# Fitting a nanobody to a MaoC family dehydratase

The surface covered by this nanobody, on a MaoC family dehydratase from Burkholderiaceae, combined an exposed strand edge with a neighbouring helix. The strand offered backbone hydrogen bonds, while the helix presented a histidine and an aspartate side by side.

Target sequence: MPILLRGIDGIRAYAGFHLGKSGWVEIGQPTIDAFAAATDDRDALSVDPDEAARGPYGTTIAQNSLILAMVPPMLHDVFLLEDVGLSRQCGIDRLRFLAPVPVNSCIRLDATLKWARAEIAGLRFTLECTIECDCTDLPALQADISYQVWPLACSGVGRVLAL

Starting nanobody: QVQLVESGGGLVQAGDSLRVSCAGSGFDASSYTMGWFRQAPGKEREFVASIKSSGLKYYADSVRGRFTISRDNAESMMYLQMNSLKPEDTAVYYCAAGQGLWGSLLSAEKVDYWGQGTQVTVSS

Folding the sequences together gives this model.
């Protein structure tokens, strides 16, 4: 169950706390191929099984950019925002790709709300994100991902927003 | 009139495999996340696995590596292959469908449609 964070104050109340982990997502070849088709990122180690079999990993691997792109949807398992206006991703810091994600591995997101800081028109908060892979003890990805969020300008009608 | 009908439950021994199925009708499956929940006696209904219409699959920590979810959109079918079953997997398994959900976890309150459930019993 994702944690429900209500309004600017709900986000601020969790500063410094671990938010939780996502479910496990299987990264299959169809997903890798769809990302390649959408982005034209067709690295042979990702989309050419014969080349990848001869390569350093013995099988295809997910593109690093695909693993990063999976973070926003996986955050929906960790927390959801309610009673905020606009939110947007505004930065990624300390991004490291530490281990490959072989095809058919499962990945899981672990997220902590590192800090939240008031801004003139809202709040900026930073998540410490780690992508775990069931294929290794090393994380696939580590990054600090920042968001800006603005308060709901009128109306107290609540709703749930996903990042 | 949406219907979800589970089948394939039964009694098995620990270490065995079992496949449960869910047949759907009365809705456009292509716009739904389909999934499995389970409920053991005296416990809350818990998420097991889900699959997006795109084919992206999600698993609870307790079943990852042992269970495999799949779907056949043309036949409006969903399956859960359960391998290496444990007594802890004993529960009623429910098929579920929900719209507009991002991420892996269908919360029970966000599920639009439930099946009636199929009993899976794993003896030691």
């Amino acid at each position: 169950m994702p944690i429900l964070l209500r309004g600017i104050d709900g986000i601020r109340a969790y500063a410094g706390f671990h938010l939780g982990k996502s479910g496990w997502v299987e990264i299959g070849q169809p997903t890798i191929d769809a990302f390649a088709a959408a982005t034209d990122d067709r690295d042979a180690l990702s989309v050419d099984p014969d080349e990848a079999a001869r390569g350093p990993y013995g099988t295809t691997i997910a593109q690093n950019s695909l693993i990063l792109a999976m973070v926003p949807p996986m955050l929906h398992d960790v927390f959801l925002l309610e009673d905020v206006g606009l939110s947007r991703q505004c930065g990624i810091d300390r991004l490291r790709f530490l281990a490959p994600v072989p095809v058919n591995s499962c990945i899981r997101l672990d997220a902590t709300l590192k800090w939240a800081r008031a801004e003139i028109a809202g709040l900026r908060f930073t998540l410490e994100c780690t992508i775990e892979c069931d294929c290794t003890d090393l994380p696939a990805l580590q990054a600090d991902i920042s968001y800006q969020v603005w308060p709901l300008a009128c109306s107290g009608v609540g709703r749930v927003l996903a990042l | 009139q949406v219907q979800l009908v589970e089948s394939g439950g039964g009694l098995v021994q620990a270490g065995d495999s079992l496949r449960v199925s869910c047949a759907g009708s009365g809705f456009d499956a292509s716009s739904y996340t389909m999934g499995w929940f389970r409920q053991a006696p005296g416990k809350e209904r818990e998420f097991v696995a889900s699959i997006k219409s795109s084919g992206l699959k999600y698993y609870a920590d307790s079943v990852r590596g042992r269970f495999t979810i799949s779907r056949d959109n043309a036949e409006s079918m969903m399956y859960l292959q359960m391998n290496s079953l444990k007594p802890e997997d004993t529960a009623v398994y429910y098929c579920a469908a929900g719209q507009g959900l991002w991420g892996s976890l269908l919360s029970a309150e966000k599920v639009d449609y439930w099946g009636q459930g199929t009993q899976v019993t794993v003896s030691s």

Numbering is sequential along each chain and follows no antibody scheme. All structures and binding effects, however plausible, were computed rather than measured.

Initially, the binder's CDR2 lay along the strand. Its K57 and Y59 paired their backbones with target E26 and W24, respectively, while its L56 and Y58 rested on target V25. In the framework, D61 and R64 formed salt bridges with target R108 and D134. In CDR3, W102 leaned on target H76, and S104 and L105 hydrogen-bonded to target D77. Each variant was made by replacing binder residues in the best design so far.

## Y59M + W102L

In this binder, Y59M + W102L was predicted to reduce binding sharply. Y59 had paired with target W24 and W102 had covered target H76, but the variant could not be placed reliably. Exchanging two rings for aliphatic chains may have cost support, although neither replacement was tested alone.

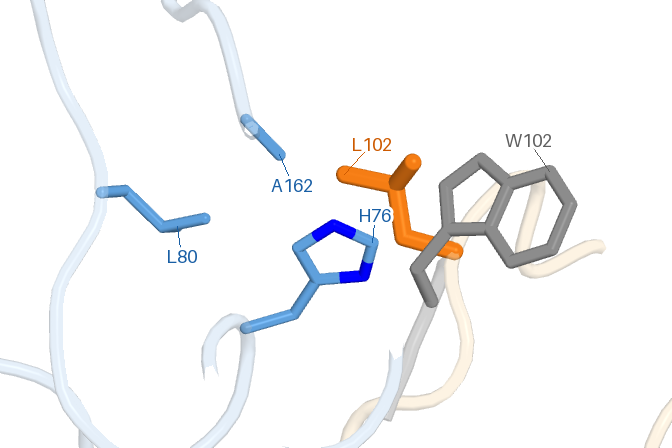
W102L near target H76, L80 and A162, with the old side chain gray, the new one orange and target residues blue. These views use one predicted model apiece and draw its polar contacts as dashes; only those that persist from model to model count as bonds in the text.

## S104R

The modelled interface after S104R was far less stable. Serine had hydrogen-bonded to target D77 through both backbone and side chain, whereas arginine yielded no dependable pose. Its charge would seem to suit an aspartate, but the site probably favored a short hydroxyl at close range.

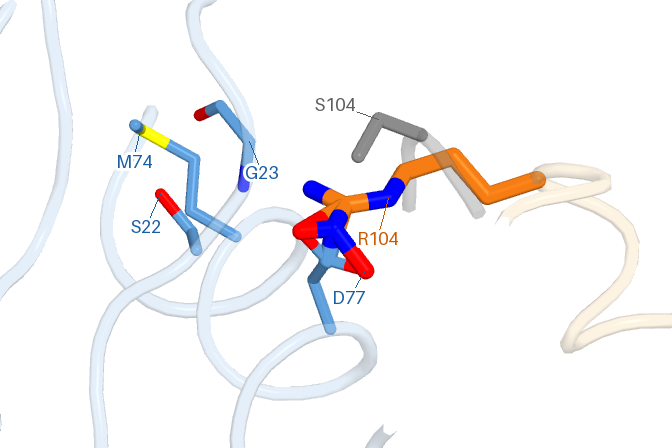
S104R beside target G23, M74 and D77.

## W102N + G103N + L105R

Compared with the starting design, W102N + G103N + L105R was judged worse in predicted binding. W102 and L105 had lain against target H76 and D77, with G103 skimming the helix. No clear arrangement emerged for the polar replacements, so lost nonpolar packing was only a possible cause.

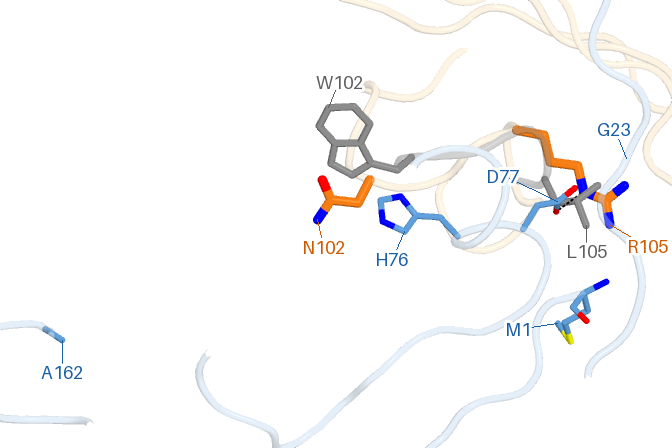
L105R and W102N with target M1, G23, H76 and D77.

## Y58H + L105V + E109K

Against the target, Y58H + L105V + E109K was predicted to perform far worse than the starting design. Y58 had contacted target V25, L105 had engaged target D77, and E109 had grazed target M1. Shrinking the first two may have loosened the fit, but the variant's placement was too uncertain to tell.

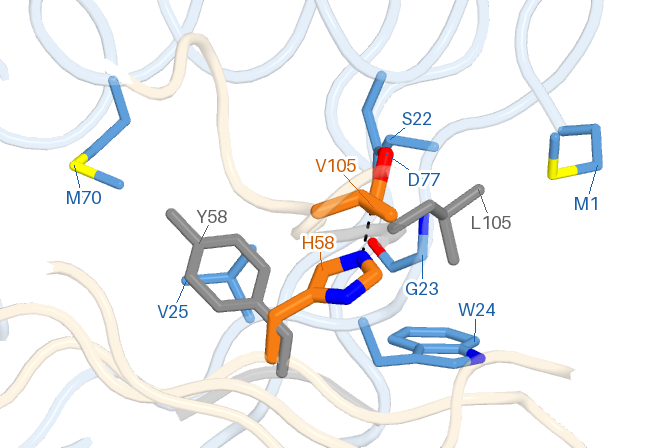
Y58H and L105V among target G23, V25, M70 and D77.

## G103F

G103F reduced the computed binding. Glycine had only brushed target P73, H76 and D77, and phenylalanine left the binder without a convincing pose. A residue with little contact can still matter, here perhaps by leaving room or permitting a particular turn of the loop.

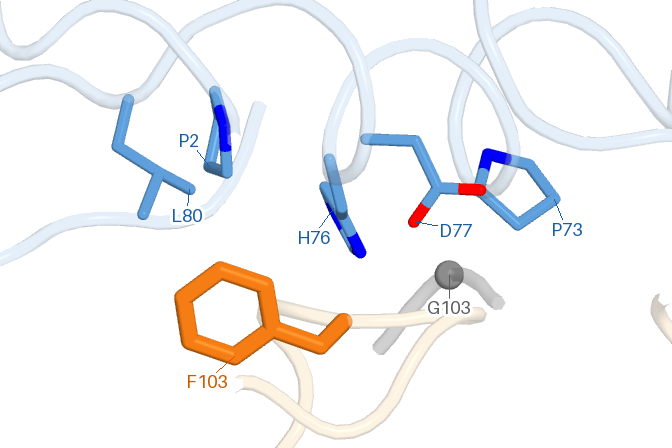
G103F near target P73, H76 and D77.

## Y59F + W102P

After Y59F + W102P, the interface was predicted to be more stable, and this variant became the best design so far. F59 kept the backbone bond to target W24. Where tryptophan had covered target H76, P102 lightly touched target P73, and binder L56 gained contact with target M70. Proline may have stiffened CDR3 in a useful shape, although its effect could not be separated from removal of the tyrosine hydroxyl.

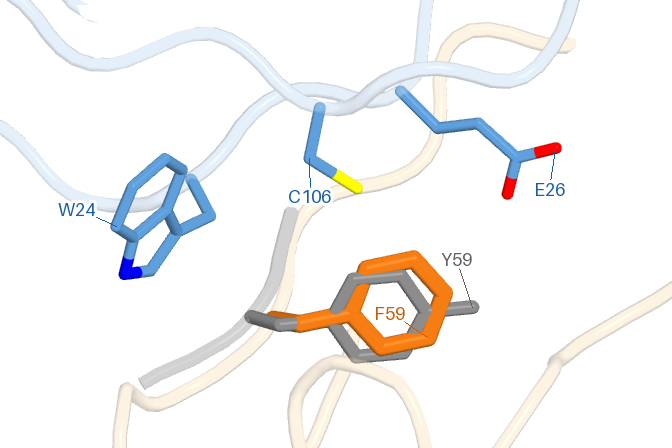
Y59F beside target W24, E26 and C106.

## L56N + F59Y

Set against the best design so far, L56N + F59Y had much poorer predicted binding. L56 had met target M70 and F59 had paired with target W24; the new contacts could not be established. Because the starting design had accommodated Y59, suspicion fell more on placing polar asparagine beside a nonpolar surface.

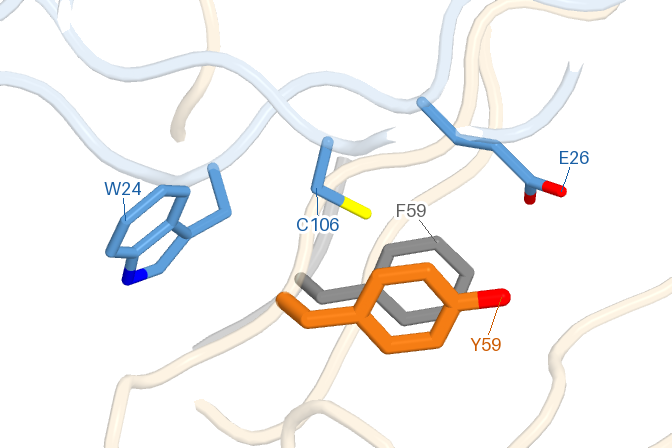
F59Y with target W24, E26 and C106.

## L56Y + F59D

L56Y + F59D performed far below the best design so far in the predictions. No trustworthy pose showed whether the contacts with target M70 and W24 survived. Tyrosine may have been too bulky, or aspartate may have been repelled by nearby target E26.

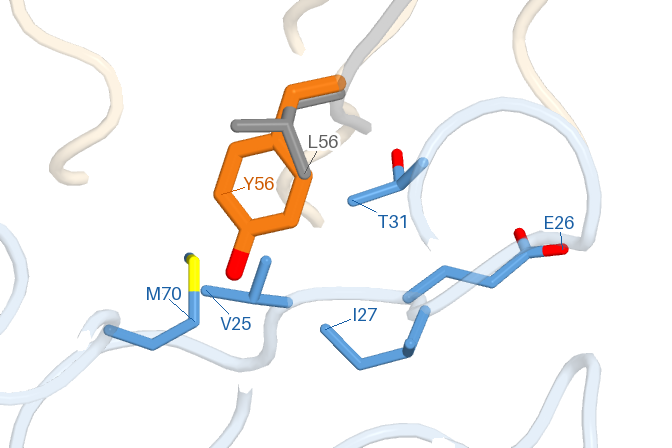
L56Y, laid onto the earlier design's pose, near target V25, T31 and M70.

## L56I + L101V

In this binder, L56I + L101V weakened predicted binding. Position 56 exchanged target M70 for T31, while position 101 lost its contact with target H76 and found no lasting substitute. Both replacements preserved hydrophobicity, which suggested that branching or reach mattered at one or both sites.

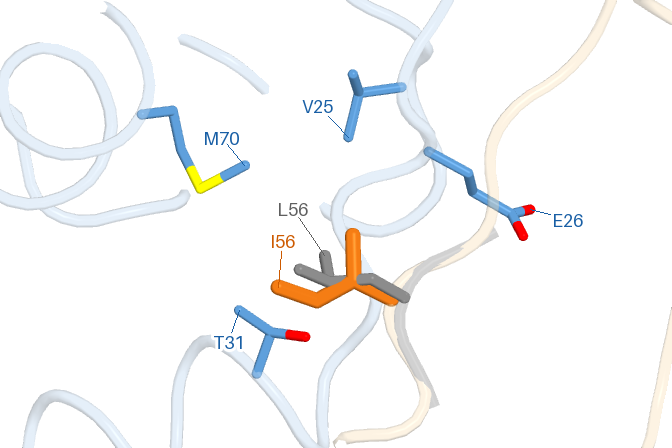
L56I among target V25, T31 and M70.

## F59W + G103V + L105I

The computed interface after F59W + G103V + L105I was much less stable. Previously, F59 had paired with target W24, G103 had skirted the helix, and L105 had contacted target G23 and D77. The new geometry was unresolved. A larger ring could have crowded the strand, or two β-branched residues could have strained CDR3.

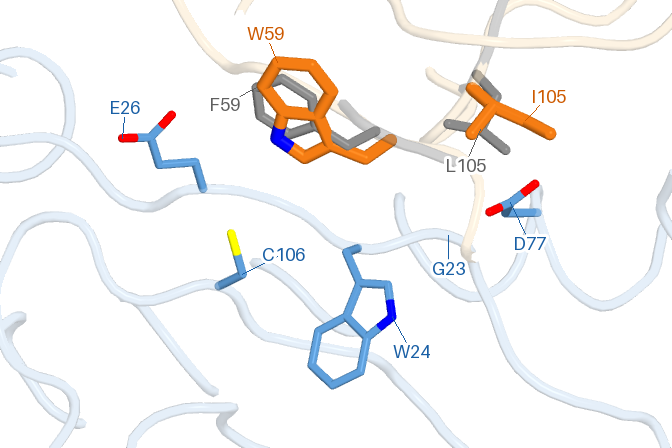
F59W and L105I with target G23, W24, E26 and D77.

## Y58W

Weighed against the best design so far, Y58W was predicted to bind better and was carried forward. Tyrosine had rested on target V25; tryptophan kept that contact and also reached target P73 and M74. The broader ring probably helped by spanning nonpolar surfaces on both strand and helix. Binder L56 lost its contact with target M70, apparently an affordable loss.

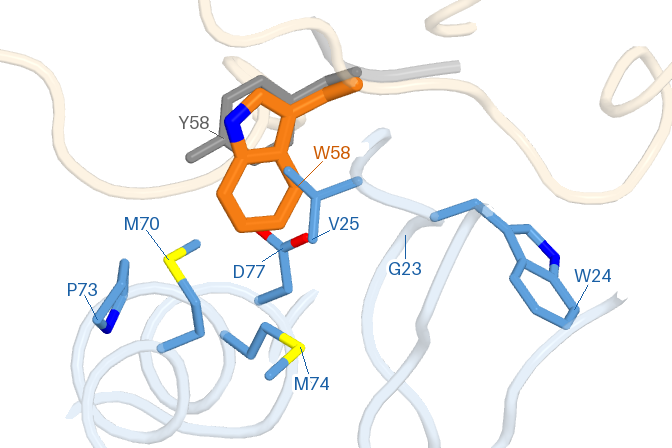
Y58W amid target V25, M70, P73 and M74.

## F59E + G103L + L106F

Against the target, F59E + G103L + L106F was expected to fare far worse than the best design so far. F59 had bonded to target W24, while G103 had bordered target D77 and L106 had pressed against it. With no reliable new pose, an acid near target E26 and added bulk in CDR3 both remained possible causes.

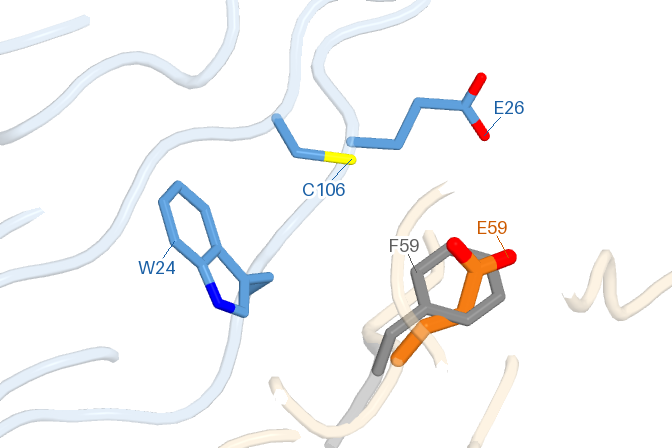
F59E, laid onto the earlier design's pose, beside target W24, E26 and C106.

## G103P + S104D + L106I

G103P + S104D + L106I greatly reduced modelled binding. P103 made no persistent contact, D104 lost both of serine's hydrogen bonds to target D77, and I106 only grazed target M1 and D77. Binder L56 regained target M70, but the hold on the helix had loosened, plausibly in part because two carboxylates now lay close together.

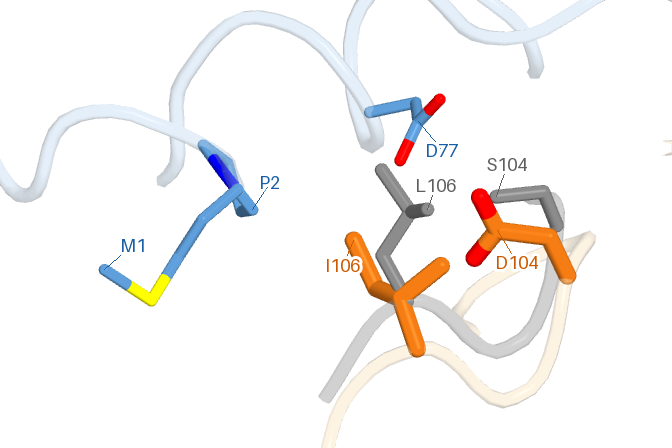
S104D and L106I near target M1, P2 and D77.

## S104F

With S104F, the predicted interface was far less stable. Phenylalanine spread over target P73, M74, H76 and D77, and binder L56 again reached target M70, yet serine's hydrogen bonds to target D77 disappeared. Wider contact apparently could not repay the cost of covering a charged group while removing its polar partner.

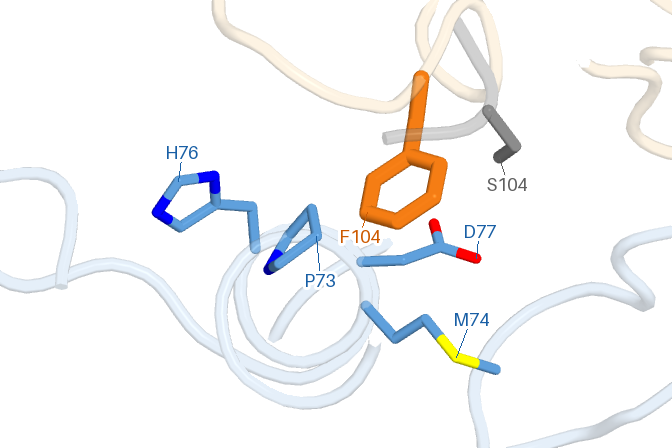
S104F against target P73, M74, H76 and D77.

## K57D + W58F + S104L

The computed binding of K57D + W58F + S104L was judged far worse than that of the best design so far. The original residues had engaged target E26, the patch around target V25, and target D77, respectively. No credible pose remained, but charge repulsion, a smaller ring and a missing hydroxyl could each have contributed.

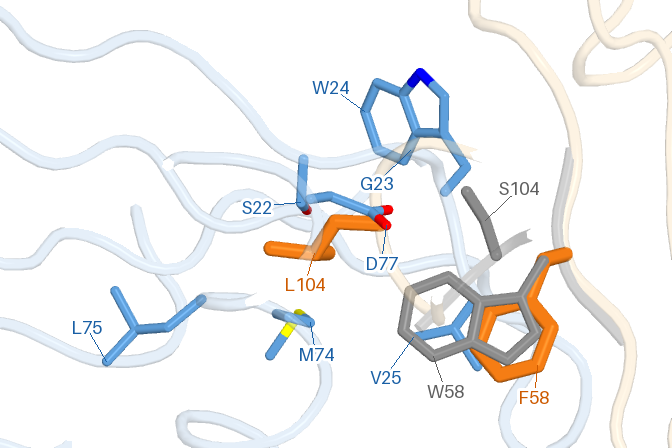
W58F and S104L, laid onto the earlier design's pose, with target V25, M74 and D77.

## F59M + P102L

F59M + P102L was predicted to perform much worse than the best design so far. M59 retained the backbone bond to target W24 and added contact with E26. L102 lay against target H76, as P102 by then did. Elsewhere, binder W58 gained contact with target D77, and binder R64 lost its packing against target D134. These modest shifts did not explain so large a decline.

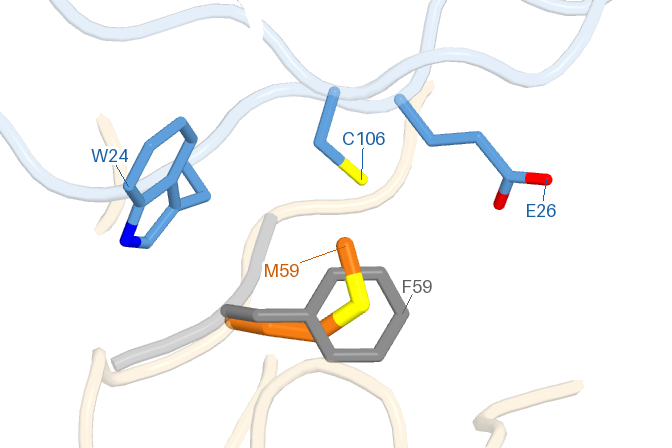
F59M beside target W24, E26 and C106.

## G103S

In this binder, G103S lowered predicted binding. Glycine had scarcely met target P73 and D77, whereas serine contacted H76 and hydrogen-bonded to D77. The added contacts did not account for the result. Taken with G103F, it suggested that the loop depended on glycine's small size or backbone freedom.

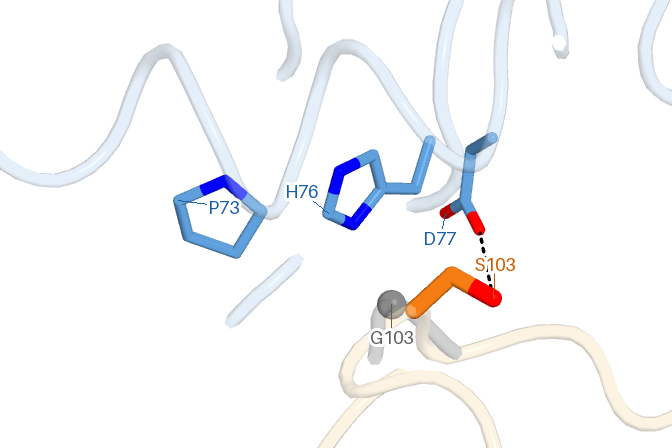
G103S near target P73, H76 and D77.

## K57R + Q99L + S107Y

The modelled interface after K57R + Q99L + S107Y was more stable, and all three replacements were kept. R57 preserved the backbone pairing with target E26 and added a salt bridge to it. S107 had merely brushed target M1, but Y107 settled against target M1, P2, L4 and L80, a nonpolar patch suited to a ring. Position 99 had no sustained target contact before or after. The salt bridge and the new packing were both plausible contributors, though no replacement was isolated.

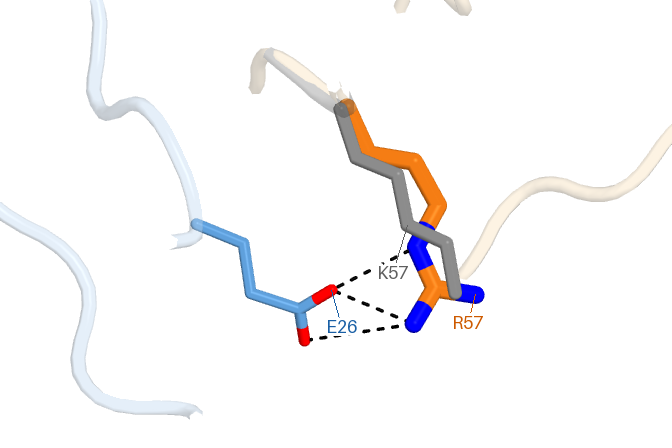
K57R beside target E26.

## The resulting design

The best design overall carried K57R + Y58W + Y59F + Q99L + W102P + S107Y. It was predicted to bind far better than the starting nanobody, with a confidently modelled interface.

Final nanobody: QVQLVESGGGLVQAGDSLRVSCAGSGFDASSYTMGWFRQAPGKEREFVASIKSSGLRWFADSVRGRFTISRDNAESMMYLQMNSLKPEDTAVYYCAAGLGLPGSLLYAEKVDYWGQGTQVTVSS

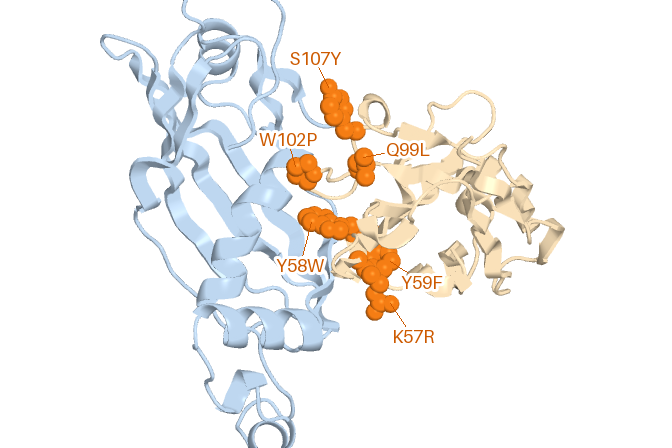
The whole final complex, with the target pale blue, the binder pale orange and side chains that differ from the start as orange spheres.

## What this target wants from a binder

Along the strand, the predictions favored backbone pairing from binder positions 57 and 59 to target E26 and W24, flanked by the salt bridges of binder D61 and R64. Tryptophan at 58, spanning target V25, P73 and M74, was the only improvement traced to a single replacement. Arginine at 57 and phenylalanine at 59 belonged to favored combinations, and leucine at 56 was never bettered.

At the helix, the predictions favored glycine at binder position 103 and serine at 104, with its hydrogen bonds to target D77, alongside leucines at 101, 105 and 106. Proline at 102 and tyrosine at 107, the latter covering the target's nonpolar N-terminal patch, were supported only in combination with other changes.

The clearest things to avoid were a side chain at binder position 103 and loss of the serine at 104. Acidic residues at 57 or 59, near target E26, also appeared only in disfavored combinations. Added contact accompanied better predicted binding where it reached nonpolar surface while leaving that glycine and the existing hydrogen bonds intact.